Side-chain substitutions in a minibinder against the Enterococcus melibiose operon regulatory protein

The target is the melibiose operon regulatory protein from Enterococcus, or possibly one domain of it. The site consists of a beta strand with backbone available for pairing, together with the helices and loops around it. The binder is a 63-residue minibinder. All structures and binding effects here are computed, and none has been measured.

Target sequence: MRHWHKEIEITYVAKGKVDSYFIEGKNYTVNEGEAVFVNPFEIHGIRNIKETSYPDSVLTIIFPTPWIEKYFPDIAKFRINQSKISQESVTKKQYAMFISELDSLFELVKKPVDRINNVMITASLLKLLGMYVKEFAIEQAENSSHLLDEKIYKILDYIHKNSDQRLKISMIADEFYLSEGYLSRYFNSKVGVSIISYLELIRSYQAIQLIRETDRTIEEIALETGFASTKSLNKTLKKYYNQTAKFFR

Starting binder sequence: MDYIEEILSKLPPDQKKKVEEGIEKGVLMVVKIIIGGKIYYYPYVFDKKGEDAHSYLVILPLI

Co-folded model of the target and the binder:
């Protein structure tokens, strides 16, 4: 699912690969032993499960911004220009140091939760943060926080808030003072999927949550999440998850 | 923010409250691991000093 957040994110593939990891209009293959950075407010995500192979083992870290600001108050001035960490994209020393630390963290988080292990995890996270700033991030003249004012984030928020209702492309275009043709091209360029596909993914995600969490009928859930019928819901679930609503019950 | 809603929906009330406080205070870190067709979420809630973390575990099917 394509989404964005204010937090810095790192994804490391410990085993297997991700065929298509989307970050800000580009798709990356992330092989075993490779990682990607996601800057604050960058639209990113893995394609749906049916269309993308998932690796056996992945570590994803989402760093809380206030925690980072404790150590680096000016962190918002920094961004990653090369999203992918591989033997080809960084120096041999940078690769070895950073990937080794990610692999060590991956092993630590699999251990039982206890105070000593939590101290070791925190130390590893601090080391990764230090390497991020020292080795990979580049100071910019402008703060990345004004990226939130881009029209795409307002369009995404509007779609999320109105996904349970009858939502036509024309209504979105009118809301944002765009032509339908421009809106369709703009959205696809920024998000990597059509508005229709994005809406289907949101509705199907919301439906799956209600199916798992409630005793409501599949018909009730379909209507509450913006599907015309149970048949429409199951068609969309089959398209993106290769499953029917009953599978998630 | 799909992963936050998934985590919160699966936690006992006392743990849910702790994670919600961590979100509000901006001290929630989420580590996600995918192994063997399952997703393991480890929300880490740091104290105000940032020195100690309490972690929880949420396990979901990948699909």
């Amino acid at each position: 699912m394509r989404h964005w957040h204010k937090e810095i994110e790192i994804t490391y593939v410990a085993k297997g690969k991700v065929d298509s990891y989307f970050i800000e209009g580009k798709n990356y293959t992330v092989n075993e032993g490779e990682a990607v950075f996601v800057n604050p407010f960058e639209i990113h995500g893995i394609r749906n499960i049916k269309e993308t192979s998932y690796p056996d083992s992945v570590l994803t870290i989402i760093f809380p911004t206030p925690w980072i600001e404790k150590y680096f108050p000016d962190i918002a001035k920094f961004r990653i220009n090369q999203s992918k960490i591989s033997q080809e994209s960084v120096t041999k020393k940078q690769y070895a140091m950073f990937i080794s630390e990610l692999d060590s963290l991956f092993e630590l988080v699999k251990k039982p939760v206890d105070r000593i292990n939590n101290v070791m995890i925190t130390a590893s996270l601090l080391k990764l943060l230090g390497m991020y700033v020292k080795e990979f991030a580049i100071e910019q003249a402008e703060n990345s926080s004004h990226l939130l004012d881009e029209k795409i984030y307002k369009i995404l928020d509007y779609i999320h808030k109105n996904s349970d209702q009858r939502l036509k492309i024309s209504m979105i275009a009118d809301e944002f003072y765009l032509s339908e043709g421009y809106l369709s091209r703009y959205f696809n360029s920024k998000v990597g999927v059509s508005i229709i596909s994005y809406l289907e993914l949101i509705r199907s995600y919301q439906a799956i949550q209600l199916i798992r969490e409630t005793d409501r009928t599949i018909e009730e859930i379909a209507l509450e999440t913006g599907f015309a019928s149970t048949k429409s819901l199951n068609k969309t679930l089959k398209k993106y998850y290769n499953q029917t609503a009953k599978f998630f019950r | 923010m799909d992963y936050i809603e998934e985590i919160l929906s699966k936690l006992p009330p006392d743990q849910k409250k702790k994670v919600e406080e961590g979100i509000e205070k901006g001290v929630l870190m989420v580590v996600k691991i995918i192994i063997g067709g399952k997703i393991y979420y480890y929300p880490y809630v740091f104290d105000k000093k940032g020195e100690d973390a309490h972690s929880y575990l949420v396990i979901l099917p990948l699909i």

In the starting model, the binder's first strand runs alongside the target strand, with the backbones of binder V30, K32 and I34 hydrogen bonded to those of target I62, T60 and V58, respectively. Side chains from the binder's first and second strands rest against a largely hydrophobic surface that includes target W67, F106, V109, I121 and L125. The binder's first helix and its C-terminal tail make further contacts.

Each design below is made from the parent sequence, meaning the best-ranked sequence up to that point, and is compared with it. All substitutions are in the binder.

1. There is reason to expect that V31W/I33W makes binding to the target weaker. Both positions lie on the first strand, where binder V31 sits against target V109 and binder I33 against target F106 and V109. The variant cannot be placed reliably on the target, so its contacts are unknown. A reasonable inference is that this much indole is too bulky for a space occupied by compact, beta-branched side chains, although the effects of the two substitutions cannot be separated. Neither is kept.

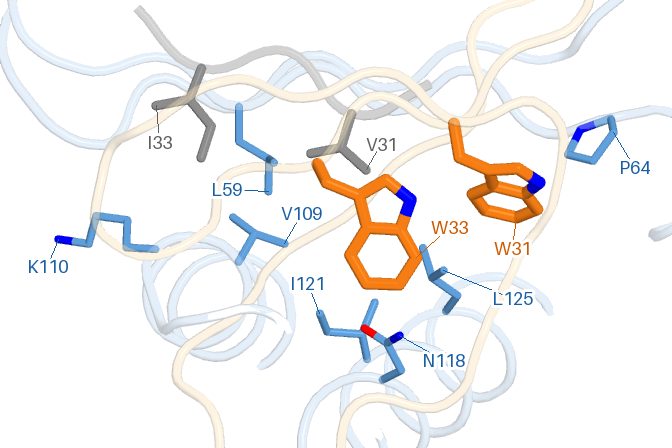
V31W/I33W laid onto the parent's pose, with old side chains in gray, new ones in orange and target residues, including L59, V109, I121 and L125, in blue. Each close-up shows one of several predicted models, with close polar atoms joined by dashes; the text follows the consensus of the predictions, so the two can differ.

2. Y3P is likely to be detrimental to binding, relative to the parent sequence. Binder Y3 belongs to the first helix and leans on target I62. There is no dependable model of the new complex, but proline has neither the reach nor the flat surface of tyrosine, and it restricts the backbone. Either change could account for the result. Tyrosine stays.

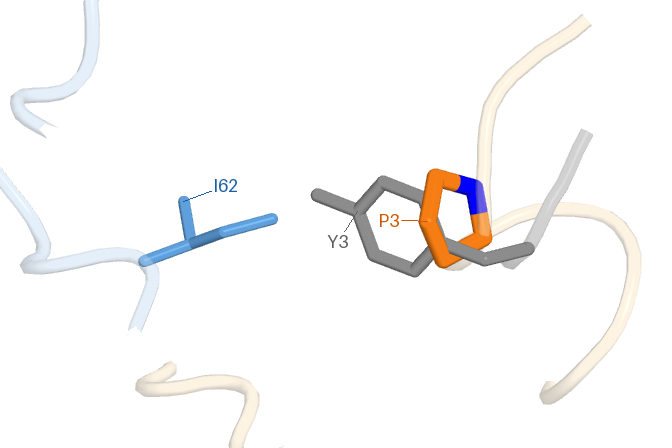
Y3P in the binder, next to target I62.

3. Carrying K32R/I63T, the binder is probably weaker than the parent sequence. Binder K32 pairs with target T60 through its backbone, which arginine could in principle also do. Binder I63, the last residue of the tail, lies against target I49, Y241 and F247 and makes a backbone hydrogen bond to target R212. Threonine would offer that cluster less hydrophobic surface, but with an uncertain pose and two simultaneous changes, the cause remains open. Both are dropped.

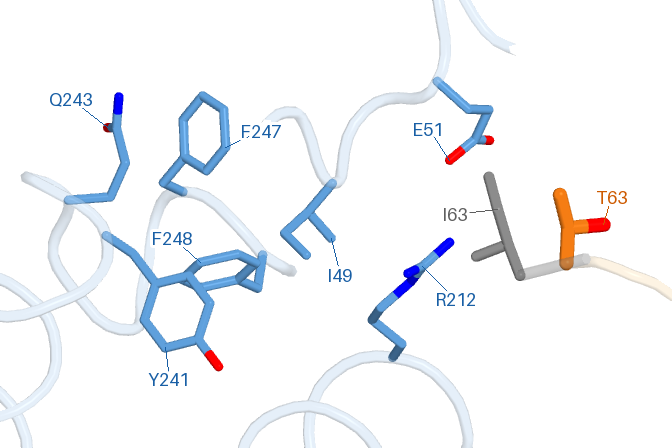
I63T, with nearby target residues including I49, R212, Y241 and F247.

4. The thing to know about K32L is that it is predicted to weaken the interaction with the target. In the parent sequence, this first-strand position contributes backbone pairing with target T60, and the variant gives no trustworthy pose for comparison. The contacts do not explain the loss. Evidently a position that binds through its backbone can still be sensitive to its side chain, and lysine is retained.

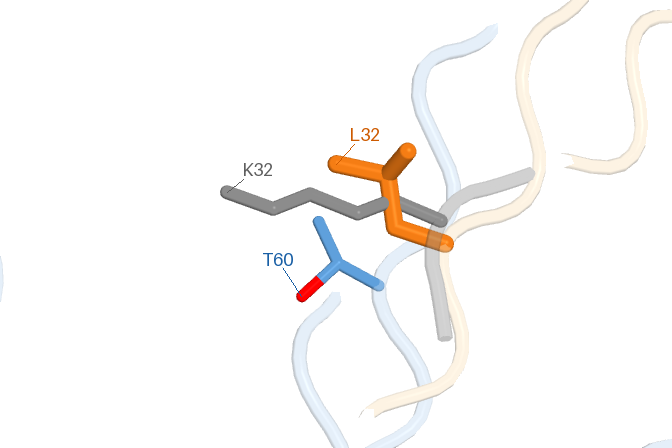
K32L in the binder, beside target T60.

5. All told, the A53T variant is expected to bind the target more weakly. Binder A53, on the third strand, uses its backbone to hydrogen bond with target N118. Where the main chain comes that close to the target, a branched side chain may be harder to accommodate than a methyl group. This is only an inference, since the variant's placement is unresolved. The parent sequence is unchanged.

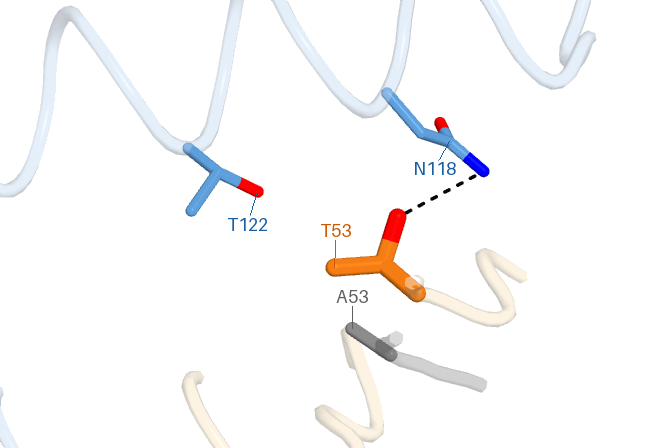
A53T, shown with target N118 and T122.

6. Looking at E6F/G26W, the predicted binding verdict is unfavorable. Binder E6, in the first helix, only grazes target Y205 and Q209, while binder G26, in a loop, brushes target P64, P66 and W67. Large aromatics can sometimes turn such glancing contacts into real packing, but here no well-defined complex emerges. The loop may need glycine's small size and backbone freedom, or the helix surface may suit a charged residue. The pair is not carried forward.

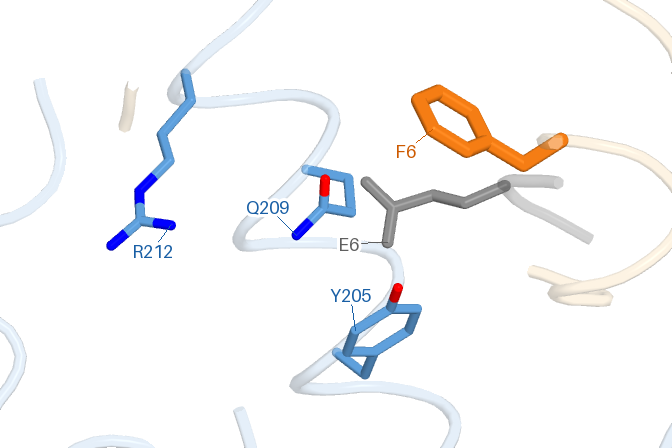
E6F, shown with target Y205, Q209 and R212.

7. There is reason to expect that L62V weakens binding. Binder L62 sits in the tail and rests on the ring of target Y54. Valine is also hydrophobic, but it is shorter and branches closer to the backbone, so it may not reach the ring as well. The variant's pose is too uncertain to confirm this. Leucine stays.

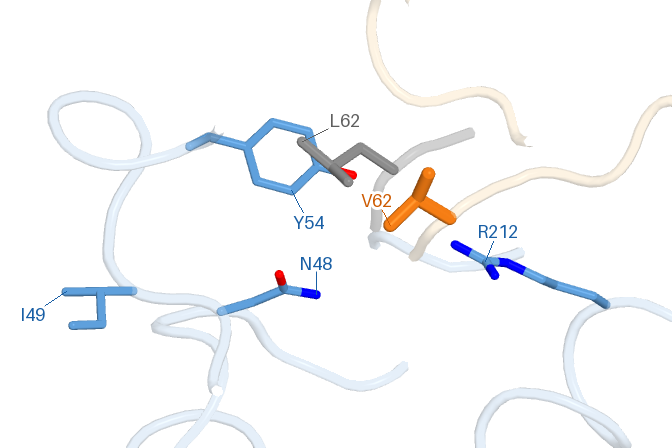
L62V, with target N48, I49, Y54 and R212 around it.

8. K16R is likely to be neutral for binding, relative to the parent sequence. Binder K16 lies in the second helix and has no consistent contact with the target, and arginine preserves its positive charge, which fits a small effect. This variant cannot be positioned reliably either, so an uncertain pose does not by itself mean a lower rank. With no clear gain, the starting sequence remains the parent.

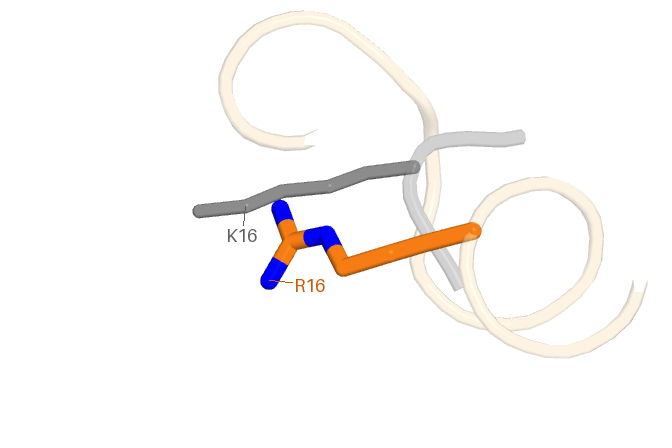
K16R in the binder, with no target residue near enough to draw.

9. Carrying M29V, the binder is probably far stronger than the parent sequence. On the first strand, binder M29 nestles against target P64, W67 and L125, and valine keeps those same partners. The contacts change elsewhere: binder M1 now meets target Y205, and binder Y3 lies against target H5 and hydrogen bonds to target E7, while the backbone bond from binder K49 to target K70 disappears. Valine favors strand geometry and has less flexibility to lose on binding, so it plausibly fills this hydrophobic spot at a lower cost. M29V becomes part of the parent sequence.

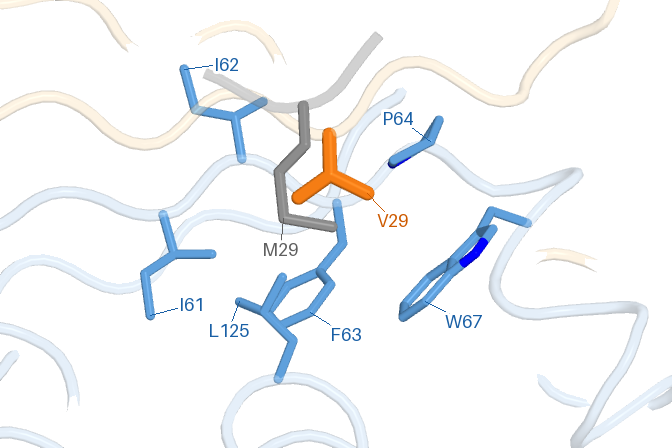
M29V among target residues including F63, P64, W67 and L125.

10. The thing to know about E51P is that it weakens the modelled interaction. Binder E51 is a loop residue in marginal contact with target Y71 and T122, and proline merely skims target N118. The first strand gains some packing, with binder V29, I33 and I35 meeting target F63, L59 and F106, respectively. However, the contacts that binder M1 and Y3 acquired in design 9 are lost. A stiffer loop may alter how the whole binder sits, helping one region at the expense of another. Glutamate is retained.

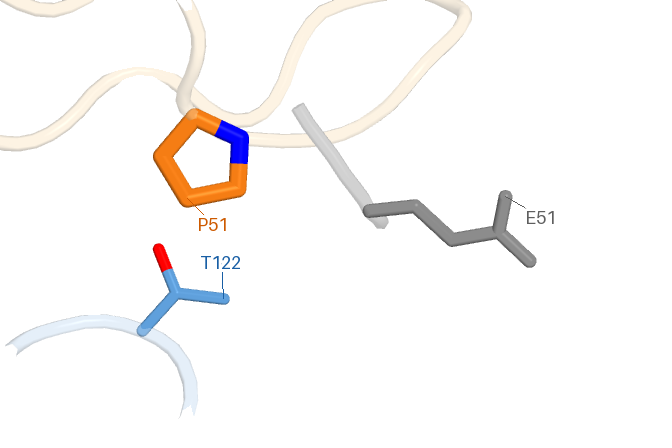
E51P near target T122, with the parent binder laid onto the variant's pose.

11. All told, the D52I variant is predicted to bind the target more strongly. Binder D52, in the same loop, forms a salt bridge with target R115, whereas isoleucine settles against target N118 and I121. Packing also appears between binder I33 and target L59, binder Y44 and target V109, and binder F46 and target L125. Hydrogen bonds are lost from binder Y42 to the backbone of target V109, and from the backbone of binder G50 to target W67 and Y71. The likely lesson is that covering nonpolar surface on this helix is worth more than polar contacts that compete with water. D52I joins M29V in the parent sequence.

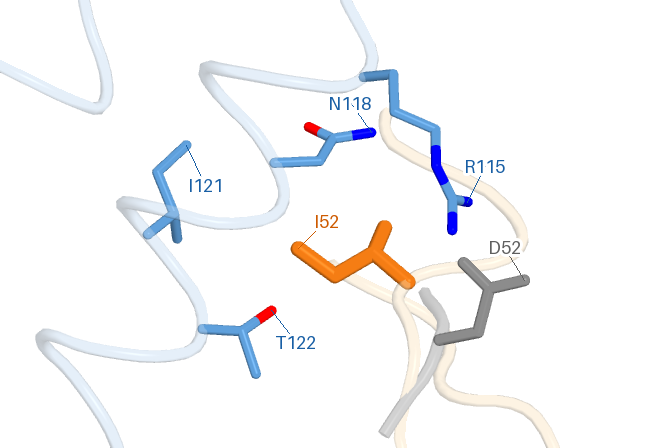
D52I, shown with target R115, N118, I121 and T122.

12. Looking at V31L/I63Y, the computed binding verdict is strongly unfavorable. Leucine keeps the contact of binder V31 with target V109 and also reaches target I61. In the tail, tyrosine lies against target R212, giving up isoleucine's backbone bond to that residue and its packing with target F247. Meanwhile, binder V29 and F46 both lose target L125, and binder Y44 loses target V109. The longer leucine may be propping the central surfaces apart, but the tyrosine could also be responsible, as neither is tried alone. Both are discarded.

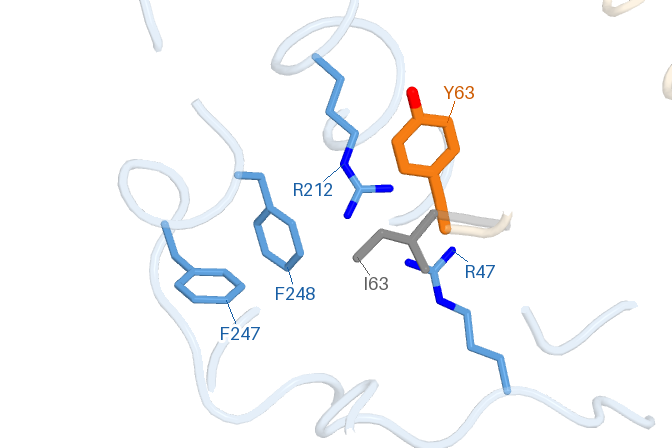
I63Y, shown with target R47, R212, F247 and F248.

13. There is reason to expect that I63Q makes binding neither stronger nor weaker. Glutamine retains only a faint contact with target R212, without the backbone hydrogen bond or the packing against target F247, and binder M1 comes away from target Y205. Since these losses make little difference, the last residue's contacts seem dispensable in this parent sequence. That is a reason for caution in blaming position 63 for designs 3 and 12. The parent keeps isoleucine.

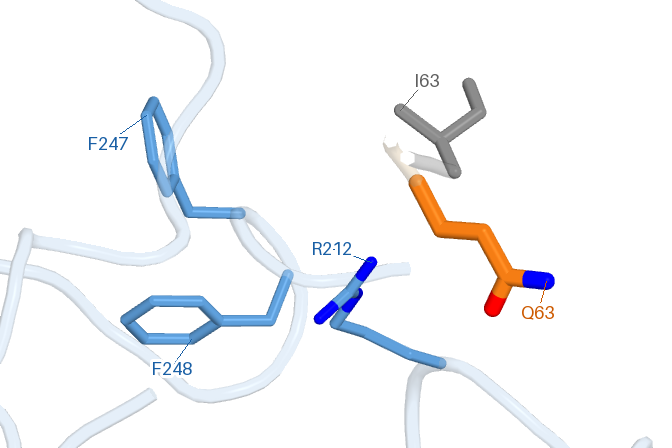
I63Q beside target R212, F247 and F248.

14. I35E/I63Q is likely to be beneficial for binding, relative to the parent sequence. Binder I35, on the first strand, is only loosely in touch with target D56, S57 and F106. Glutamate fits against target S57, hydrogen bonds to it and forms a salt bridge with target K110. Binder Q63 has no persistent target contact, binder M1 loses target Y205, and binder I33 loses target V109. Because I63Q alone is about neutral on the same parent, the gain most likely comes from I35E, which supplies a partner for the polar rim of the hydrophobic patch. Both substitutions are carried forward.

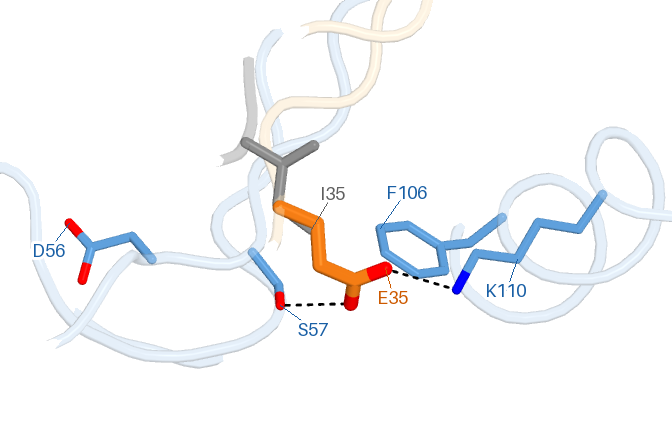
I35E, shown with target D56, S57, F106 and K110.

15. Carrying K32L/G50A, the binder is probably far weaker than the parent sequence. Leucine preserves the backbone pairing with target T60 and adds packing against it. In the loop, binder G50 lightly touches target K70, Y71 and T122, whereas alanine holds no stable contact. The binder shifts on the target, bringing its M1, I4 and V29 against target Y205, I62 and F63, respectively. In exchange, binder G26 loses a backbone bond with target W67, binder I33 leaves target L59, and binder I52 leaves target I121. K32L is also unfavorable alone in design 4, so it may contribute, but that is a different parent and G50A could share the blame. Neither is kept.

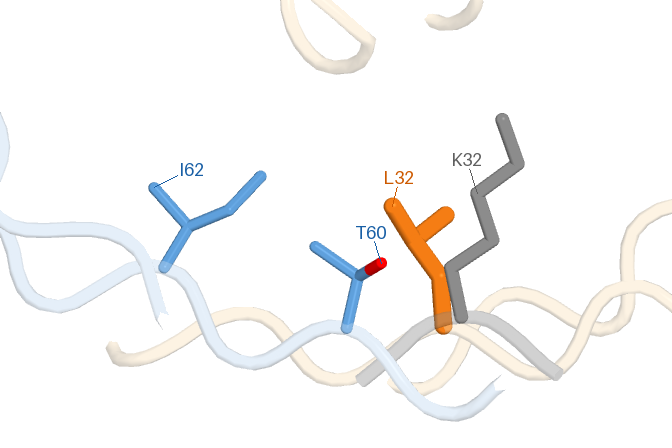
K32L, shown with target T60 and I62.

The best sequence overall is design 14, which carries M29V/I35E/D52I/I63Q. Its predicted binding ranks far above that of the starting sequence, and its interface is modelled with confidence.

Final binder sequence: MDYIEEILSKLPPDQKKKVEEGIEKGVLVVVKIIEGGKIYYYPYVFDKKGEIAHSYLVILPLQ

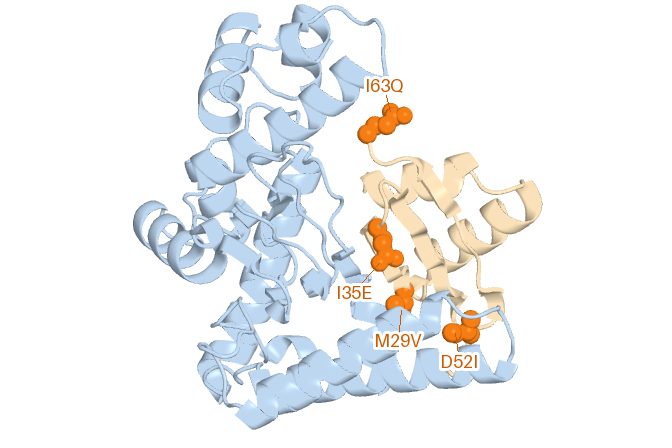
The whole final complex, with the target in pale blue, the binder in pale orange and the M29V/I35E/D52I/I63Q side chains as orange spheres.

For this target, the predictions favor a binder built around a paired strand, with the backbones of binder V30, K32 and I34 bonded to target I62, T60 and V58. The alternating positions do best, among the residues tried, with compact, beta-branched hydrophobes: binder V29 against target W67 and L125, binder V31 against target V109, and binder I33 against target L59 and F106. On the second strand, aromatic binder residues Y42, Y44 and F46 extend the cover over target W67, V109, I121 and L125, although no alternatives are tried there. Around this core, the models favor a hydrophobe at binder position 52, facing target N118 and I121, and a carboxylate at binder position 35, facing target S57 and K110. Binder position 63 tolerates glutamine.

The predictions argue against proline at binder positions 3 and 51, leucine at 32, threonine at 53 and valine at 62. Larger side chains at binder positions 26, 31, 33 and 50 also deserve caution, though that evidence comes only from paired substitutions. Judge any added contact by what happens to the rest of the interface, since both of the largest predicted losses gain packing locally while giving up some on the central hydrophobic surface.